# An antibody Fv against a hemerythrin-like protein

The target is a hemerythrin-like domain-containing protein from Bacteroidota. The site lies mostly on helices, with some loop residues, and mixes charged side chains with histidines and nonpolar groups.

Target sequence: MITAEQHLALIEECKIWHQTLAKTKEMINELKNELYLFAPGKTEHSTLEGIEHFHNQFHIQLINIHDLKHEIKHHVTEAERHPNFGHRIPHHYLKDKLDALLGFINNLKTEFHQFILK

Starting Fv: VH: QVQLVQSGAEVKKPGASVKVSCKGSGYTFAEDIMHWVRQAPGQRLEWIGEIFPQNGKPRYNQKFKGRVTLTVDISASTAYMELSSLRSEDTAVYYCARETPPVEGPDIWGQGTLVTVSS VL: DVVMTQSPLSLPVTPGEPASISCRSSQSVEYSFGDIGLNWYLQKPGQSPQLLIYGASDRASGVPDRFSGSGSGTDFTLKISRVEAEDVGVYYCMQDYDAPFTFGQGTKVEIK

Every structure and binding outcome here is computed, and nothing is measured. HC and LC mark the antibody's heavy and light chains, and unmarked residues belong to the target. Numbering runs sequentially along each chain, without an antibody scheme.

## The binding loops

How does binding shift, if at all, with HC R59D+G105S and LC F33N, in CDR-H2, CDR-H3 and CDR-L1? The starting design has no reliable placement on the target, so the old residues' contacts are unknown. Predicted binding shifts downward. The candidate is not reliably placed either, so contacts cannot explain the drop.

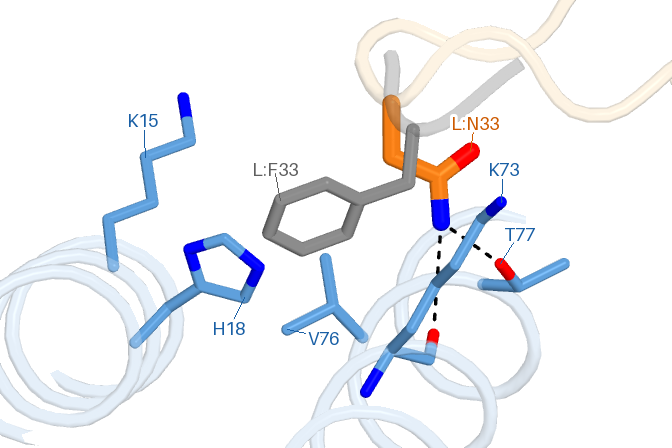
LC F33N is shown near Lys15, His18, Lys73, Val76 and Thr77, with the old side chain gray, the new one orange and target residues blue. Throughout, dashed lines are the polar contacts of just the one model drawn; the discussion ignores those that don't recur across predictions.

Does HC N55K, which trades a neutral CDR-H2 amide for a positive charge, compromise binding relative to the running best? Yes, it is predicted to. The docking remains uncertain and offers no reason.

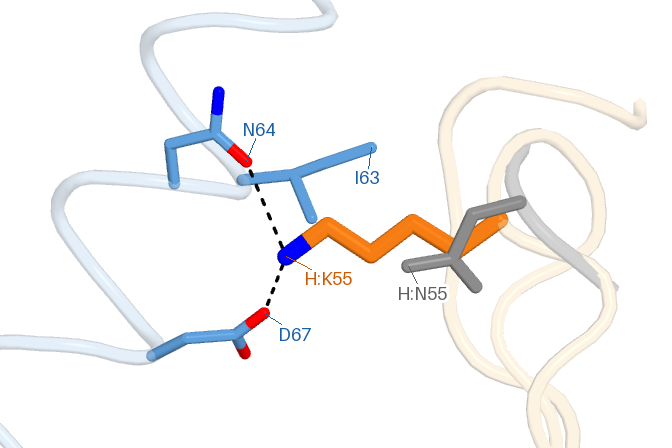
HC N55K is shown near Ile63, Asn64 and Asp67, with the old binder laid onto the new pose.

Is HC I51F+T100Q, which puts a ring in CDR-H2 and a longer polar side chain in CDR-H3, harmful or helpful to the complex? It is harmful in the prediction. There are no dependable contacts to interpret, and neither edit can be singled out.

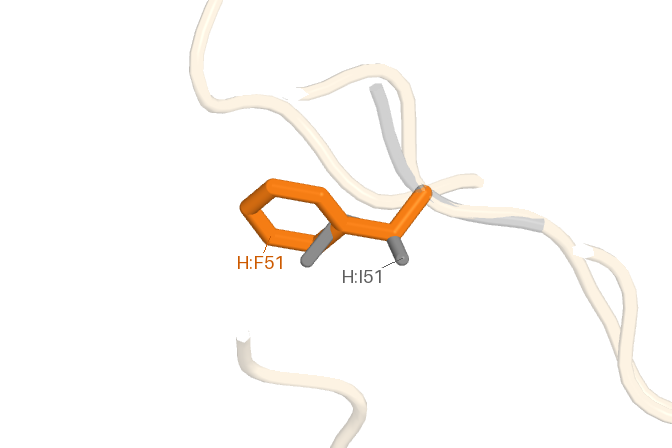
HC I51F is shown with the old binder laid onto the new pose and no target residue close enough to draw.

Is HC T100D+G105Y, which adds an acid to CDR-H3 and replaces a flexible glycine, tolerated without loss of affinity? No, computed affinity is lost, and again no trustworthy pose shows why. The start remains the running best.

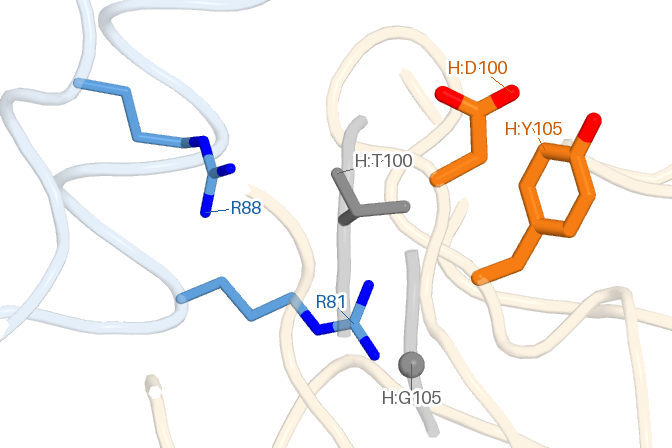
HC T100D+G105Y is shown with Arg81 and Arg88.

Is HC E104R, a charge reversal in CDR-H3, predicted to strengthen or weaken binding? It is predicted to strengthen it, and this candidate becomes the running best. The Fv now takes a defined position, with HC Arg104 lying against Thr77 and Arg81. Removing an acid may ease the approach to a helix bearing Glu78 and Glu80, although the new arginine's contact with another arginine suggests that charge attraction is not the whole story.

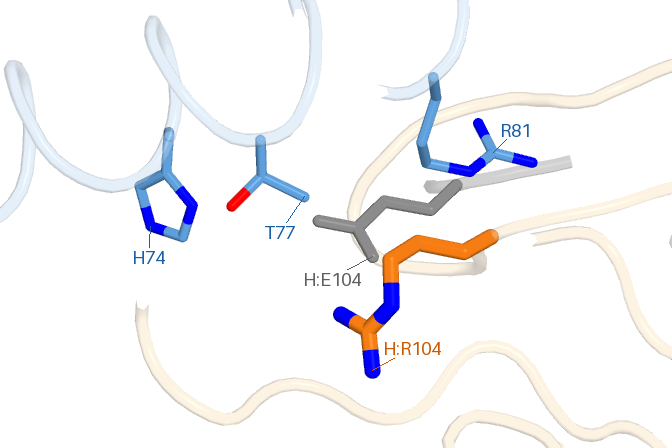
HC E104R is shown with His74, Thr77 and Arg81.

## Around Glu80, Arg81 and Phe85

How does binding shift with HC E31W and LC S32K? The backbone of HC Glu31, in CDR-H1, hydrogen-bonds to Arg88, while LC Ser32, in CDR-L1, bonds to Glu80 through both backbone and side chain. Modelled binding shifts sharply downward, and the Fv loses its defined position. Either larger residue could disrupt a close polar fit.

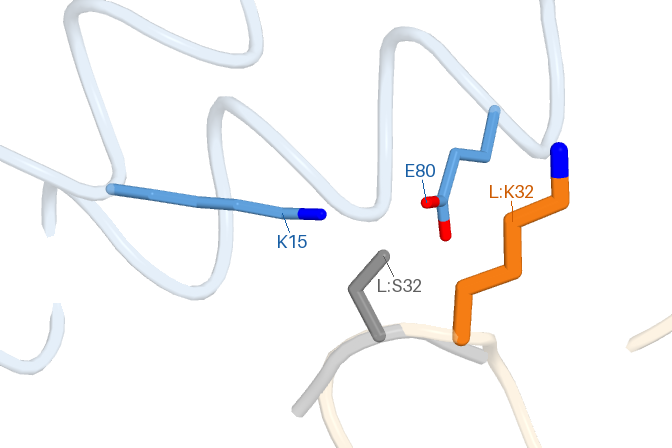
LC S32K is shown with Lys15 and Glu80.

Does HC K57M, at a CDR-H2 lysine resting on Phe85, compromise binding? No, predicted binding roughly matches the running best, and the edit is not carried forward. Methionine also rests on Phe85, while elsewhere HC Glu99 loses a hydrogen bond to His82. The ring probably needs only a stretch of nonpolar side chain, which both residues supply.

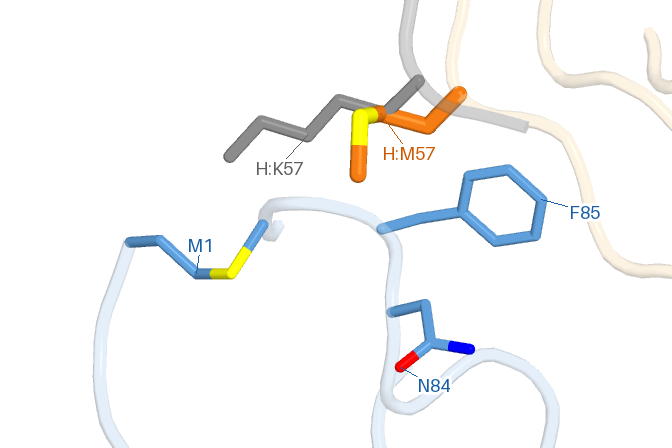
HC K57M is shown with Met1, Asn84 and Phe85.

Is LC Y31R+F101L harmful or helpful? LC Tyr31 lies across Thr77, Glu80 and Arg81 and hydrogen-bonds to that arginine, which LC Phe101 in CDR-L3 just grazes. The pair is predicted to be very harmful, leaving no reliable docking. Swapping a ring for a positive charge beside Arg81 is a plausible cause, but the CDR-L3 edit may contribute.

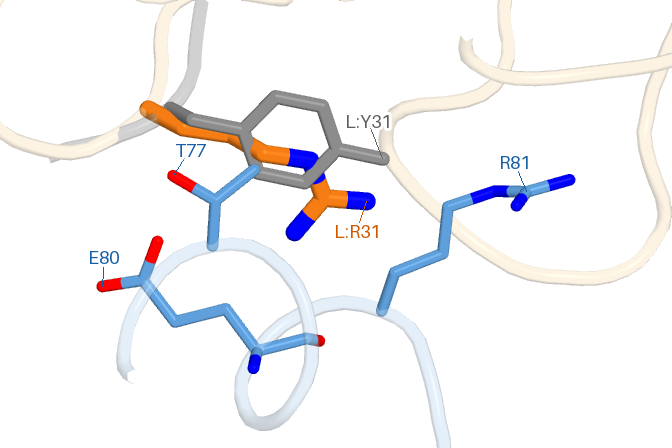
LC Y31R is shown with Thr77, Glu80 and Arg81.

Is LC S32N, which replaces only the serine bonded to Glu80, tolerated? No, much of the predicted affinity is lost, along with a settled pose. Asparagine can also form hydrogen bonds, so serine's small size and exact geometry probably matter more than polarity alone.

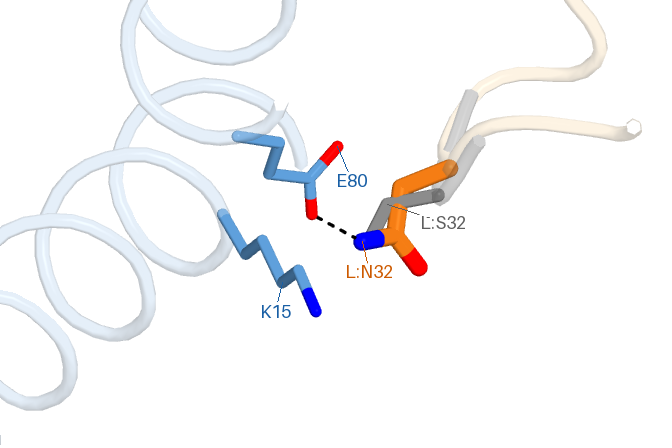
LC S32N is shown with Lys15 and Glu80.

Is LC S32R, which offers Glu80 a positive charge in place of that serine, predicted to strengthen or weaken binding? It is predicted to weaken it, and the placement again becomes uncertain. Arginine could in principle pair with glutamate, but like lysine and asparagine it may be too large to let the loop's backbone reach Glu80.

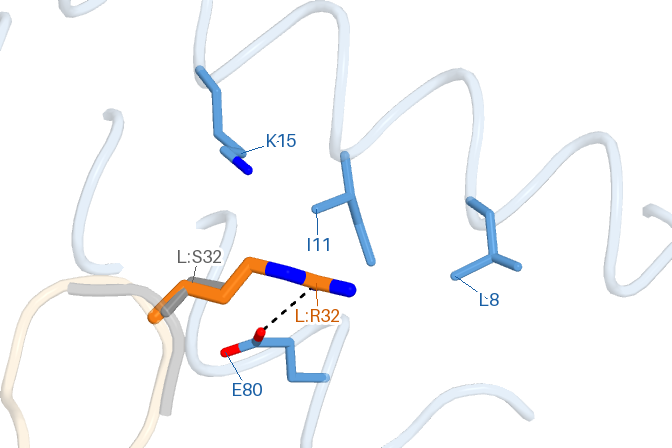
LC S32R is shown with Leu8, Ile11, Lys15 and Glu80.

## The Val76 and Phe85 patches

How does binding shift with HC I33M+I51M and LC F33L? HC Ile33 sits against His82 and Phe85, HC Ile51 brushes Phe85, and LC Phe33 nestles among Lys15, His18, Lys73 and Val76. Predicted binding shifts upward, and all three edits join the running best.

HC Met33 and LC Leu33 keep their predecessors' partners, while HC Met51 makes no lasting contact. Elsewhere, HC Asp32 gains a salt bridge to Arg88, LC Asp35 meets Lys73, and HC Asn55 moves its hydrogen bond from the backbone of Phe85 to that of Asn84. HC Glu50 leaves Phe85, and HC Arg59 loses its bond to His82. The reshaped nonpolar residues may let the Fv seat better, but no single edit can take the credit.

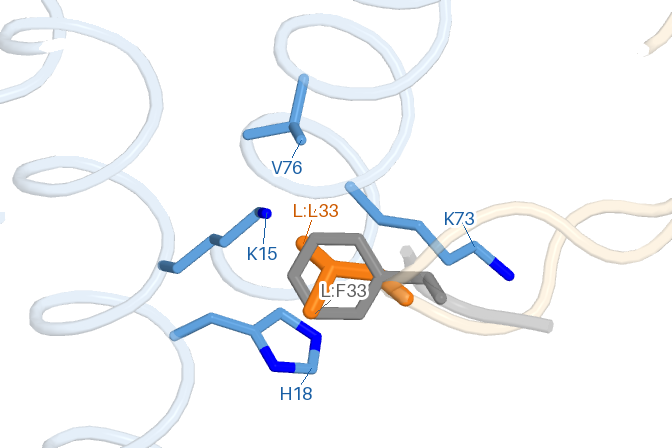
LC F33L is shown with Lys15, His18, Lys73 and Val76.

Do HC E50T and LC Y31F together compromise binding? HC Glu50, in CDR-H2, hydrogen-bonds to His82, and LC Tyr31 still covers Thr77, Glu80 and Arg81, bonding to the last. No, they are a predicted improvement, and both are carried forward.

HC Thr50 touches Phe85, and LC Phe31 keeps the ring's packing without the hydrogen bond. HC Met33 and HC Phe52 gain contact with Arg88, as does HC Lys57 with Phe85, while the bonds from HC Asn55 to Asn84 and HC Glu99 to His82 disappear. Added packing seems to outweigh the lost hydrogen bonds, though each edit's share is unknown.

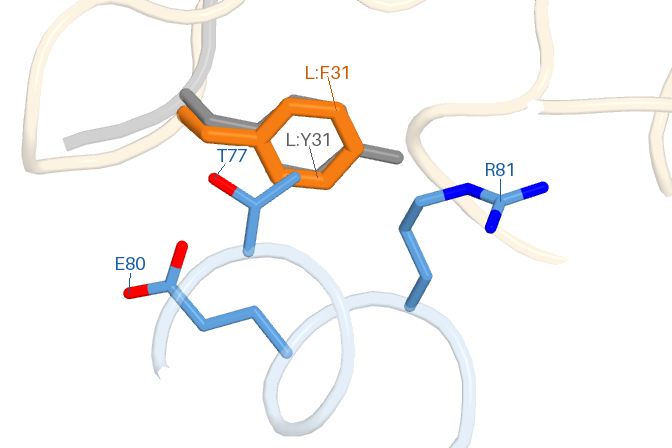
LC Y31F is shown with Thr77, Glu80 and Arg81.

Is LC L33Y, at the leucine among Lys15, His18, Lys73 and Val76, harmful or helpful? It is very harmful in the model. Tyrosine touches the same residues, but HC Met33 parts from Arg88, and HC Thr50 and HC Lys57 part from Phe85. Since phenylalanine fits here in earlier designs, tyrosine's extra length and hydroxyl may be what shifts the Fv and loosens those distant contacts.

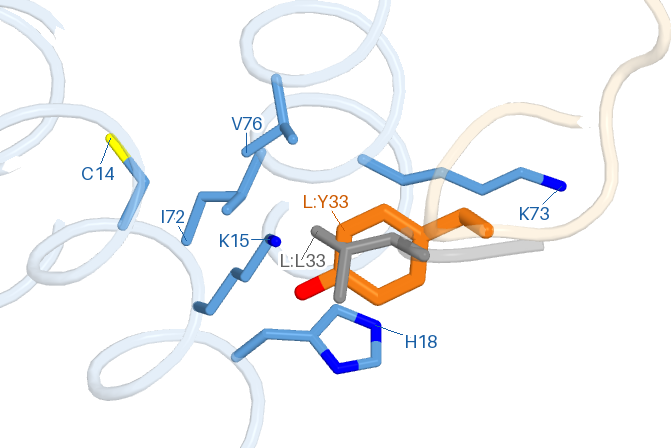
LC L33Y is shown with Cys14, Lys15, His18, Ile72, Lys73 and Val76.

Are HC T50W+F52D and LC F31Y tolerated without loss of affinity? HC Thr50 touches Phe85, HC Phe52 lies against Phe85 and Arg88, and LC Phe31 covers Thr77, Glu80 and Arg81. No, expected affinity falls.

HC Trp50 meets Arg81 and His82 instead, HC Asp52 forms a salt bridge with Arg88, and LC Tyr31 keeps the ring's partners. HC Met33 loses Phe85 and Arg88, and HC Lys57 loses Met1. The salt bridge probably fails to repay the packing lost around Phe85, though the edits cannot be separated.

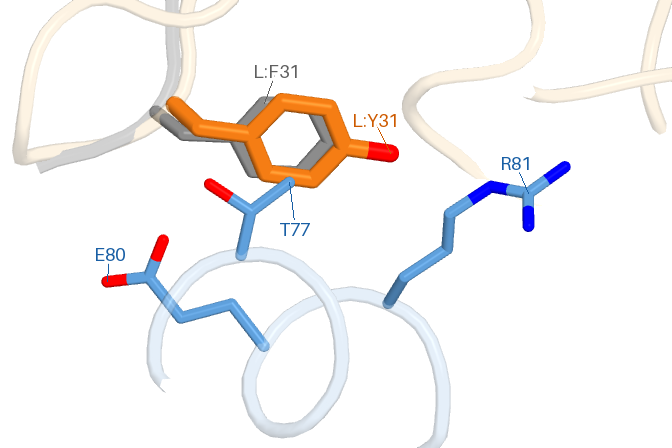
LC F31Y is shown with Thr77, Glu80 and Arg81.

## The whole interface

The best design of the series carries HC I33M+E50T+I51M+E104R and LC Y31F+F33L. Its interface is confidently modelled, and its predicted binding is far better than the start's.

Final Fv: VH: QVQLVQSGAEVKKPGASVKVSCKGSGYTFAEDMMHWVRQAPGQRLEWIGTMFPQNGKPRYNQKFKGRVTLTVDISASTAYMELSSLRSEDTAVYYCARETPPVRGPDIWGQGTLVTVSS VL: DVVMTQSPLSLPVTPGEPASISCRSSQSVEFSLGDIGLNWYLQKPGQSPQLLIYGASDRASGVPDRFSGSGSGTDFTLKISRVEAEDVGVYYCMQDYDAPFTFGQGTKVEIK

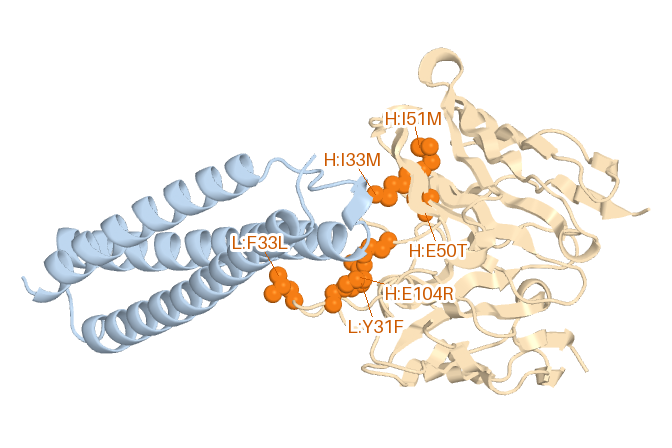
The whole final complex is shown with the target pale blue, the binder pale orange and side chains that differ from the start as orange spheres.

What does this target want from a binder? Along the helix from Lys73 to Arg81, the predictions favor a closely fitted CDR-L1: a ring at LC 31, a small serine at LC 32 bonding to Glu80 and Lys15, and a moderately sized nonpolar residue such as leucine at LC 33. They prefer arginine to glutamate at HC 104. Salt bridges join LC Asp35 to Lys73, and LC Asp96 and HC Glu99 to Arg81, although no candidate tests these acids.

Around His82, Phe85 and Arg88, the predictions favor packing from HC Met33, HC Thr50 and HC Phe52, with either lysine or methionine at HC 57. They disfavor enlarging LC Ser32 or putting tyrosine at LC 33. Less certainly, since the evidence comes from combined edits, they also disfavor a positive charge at LC 31 and giving up packing on Phe85 for a salt bridge.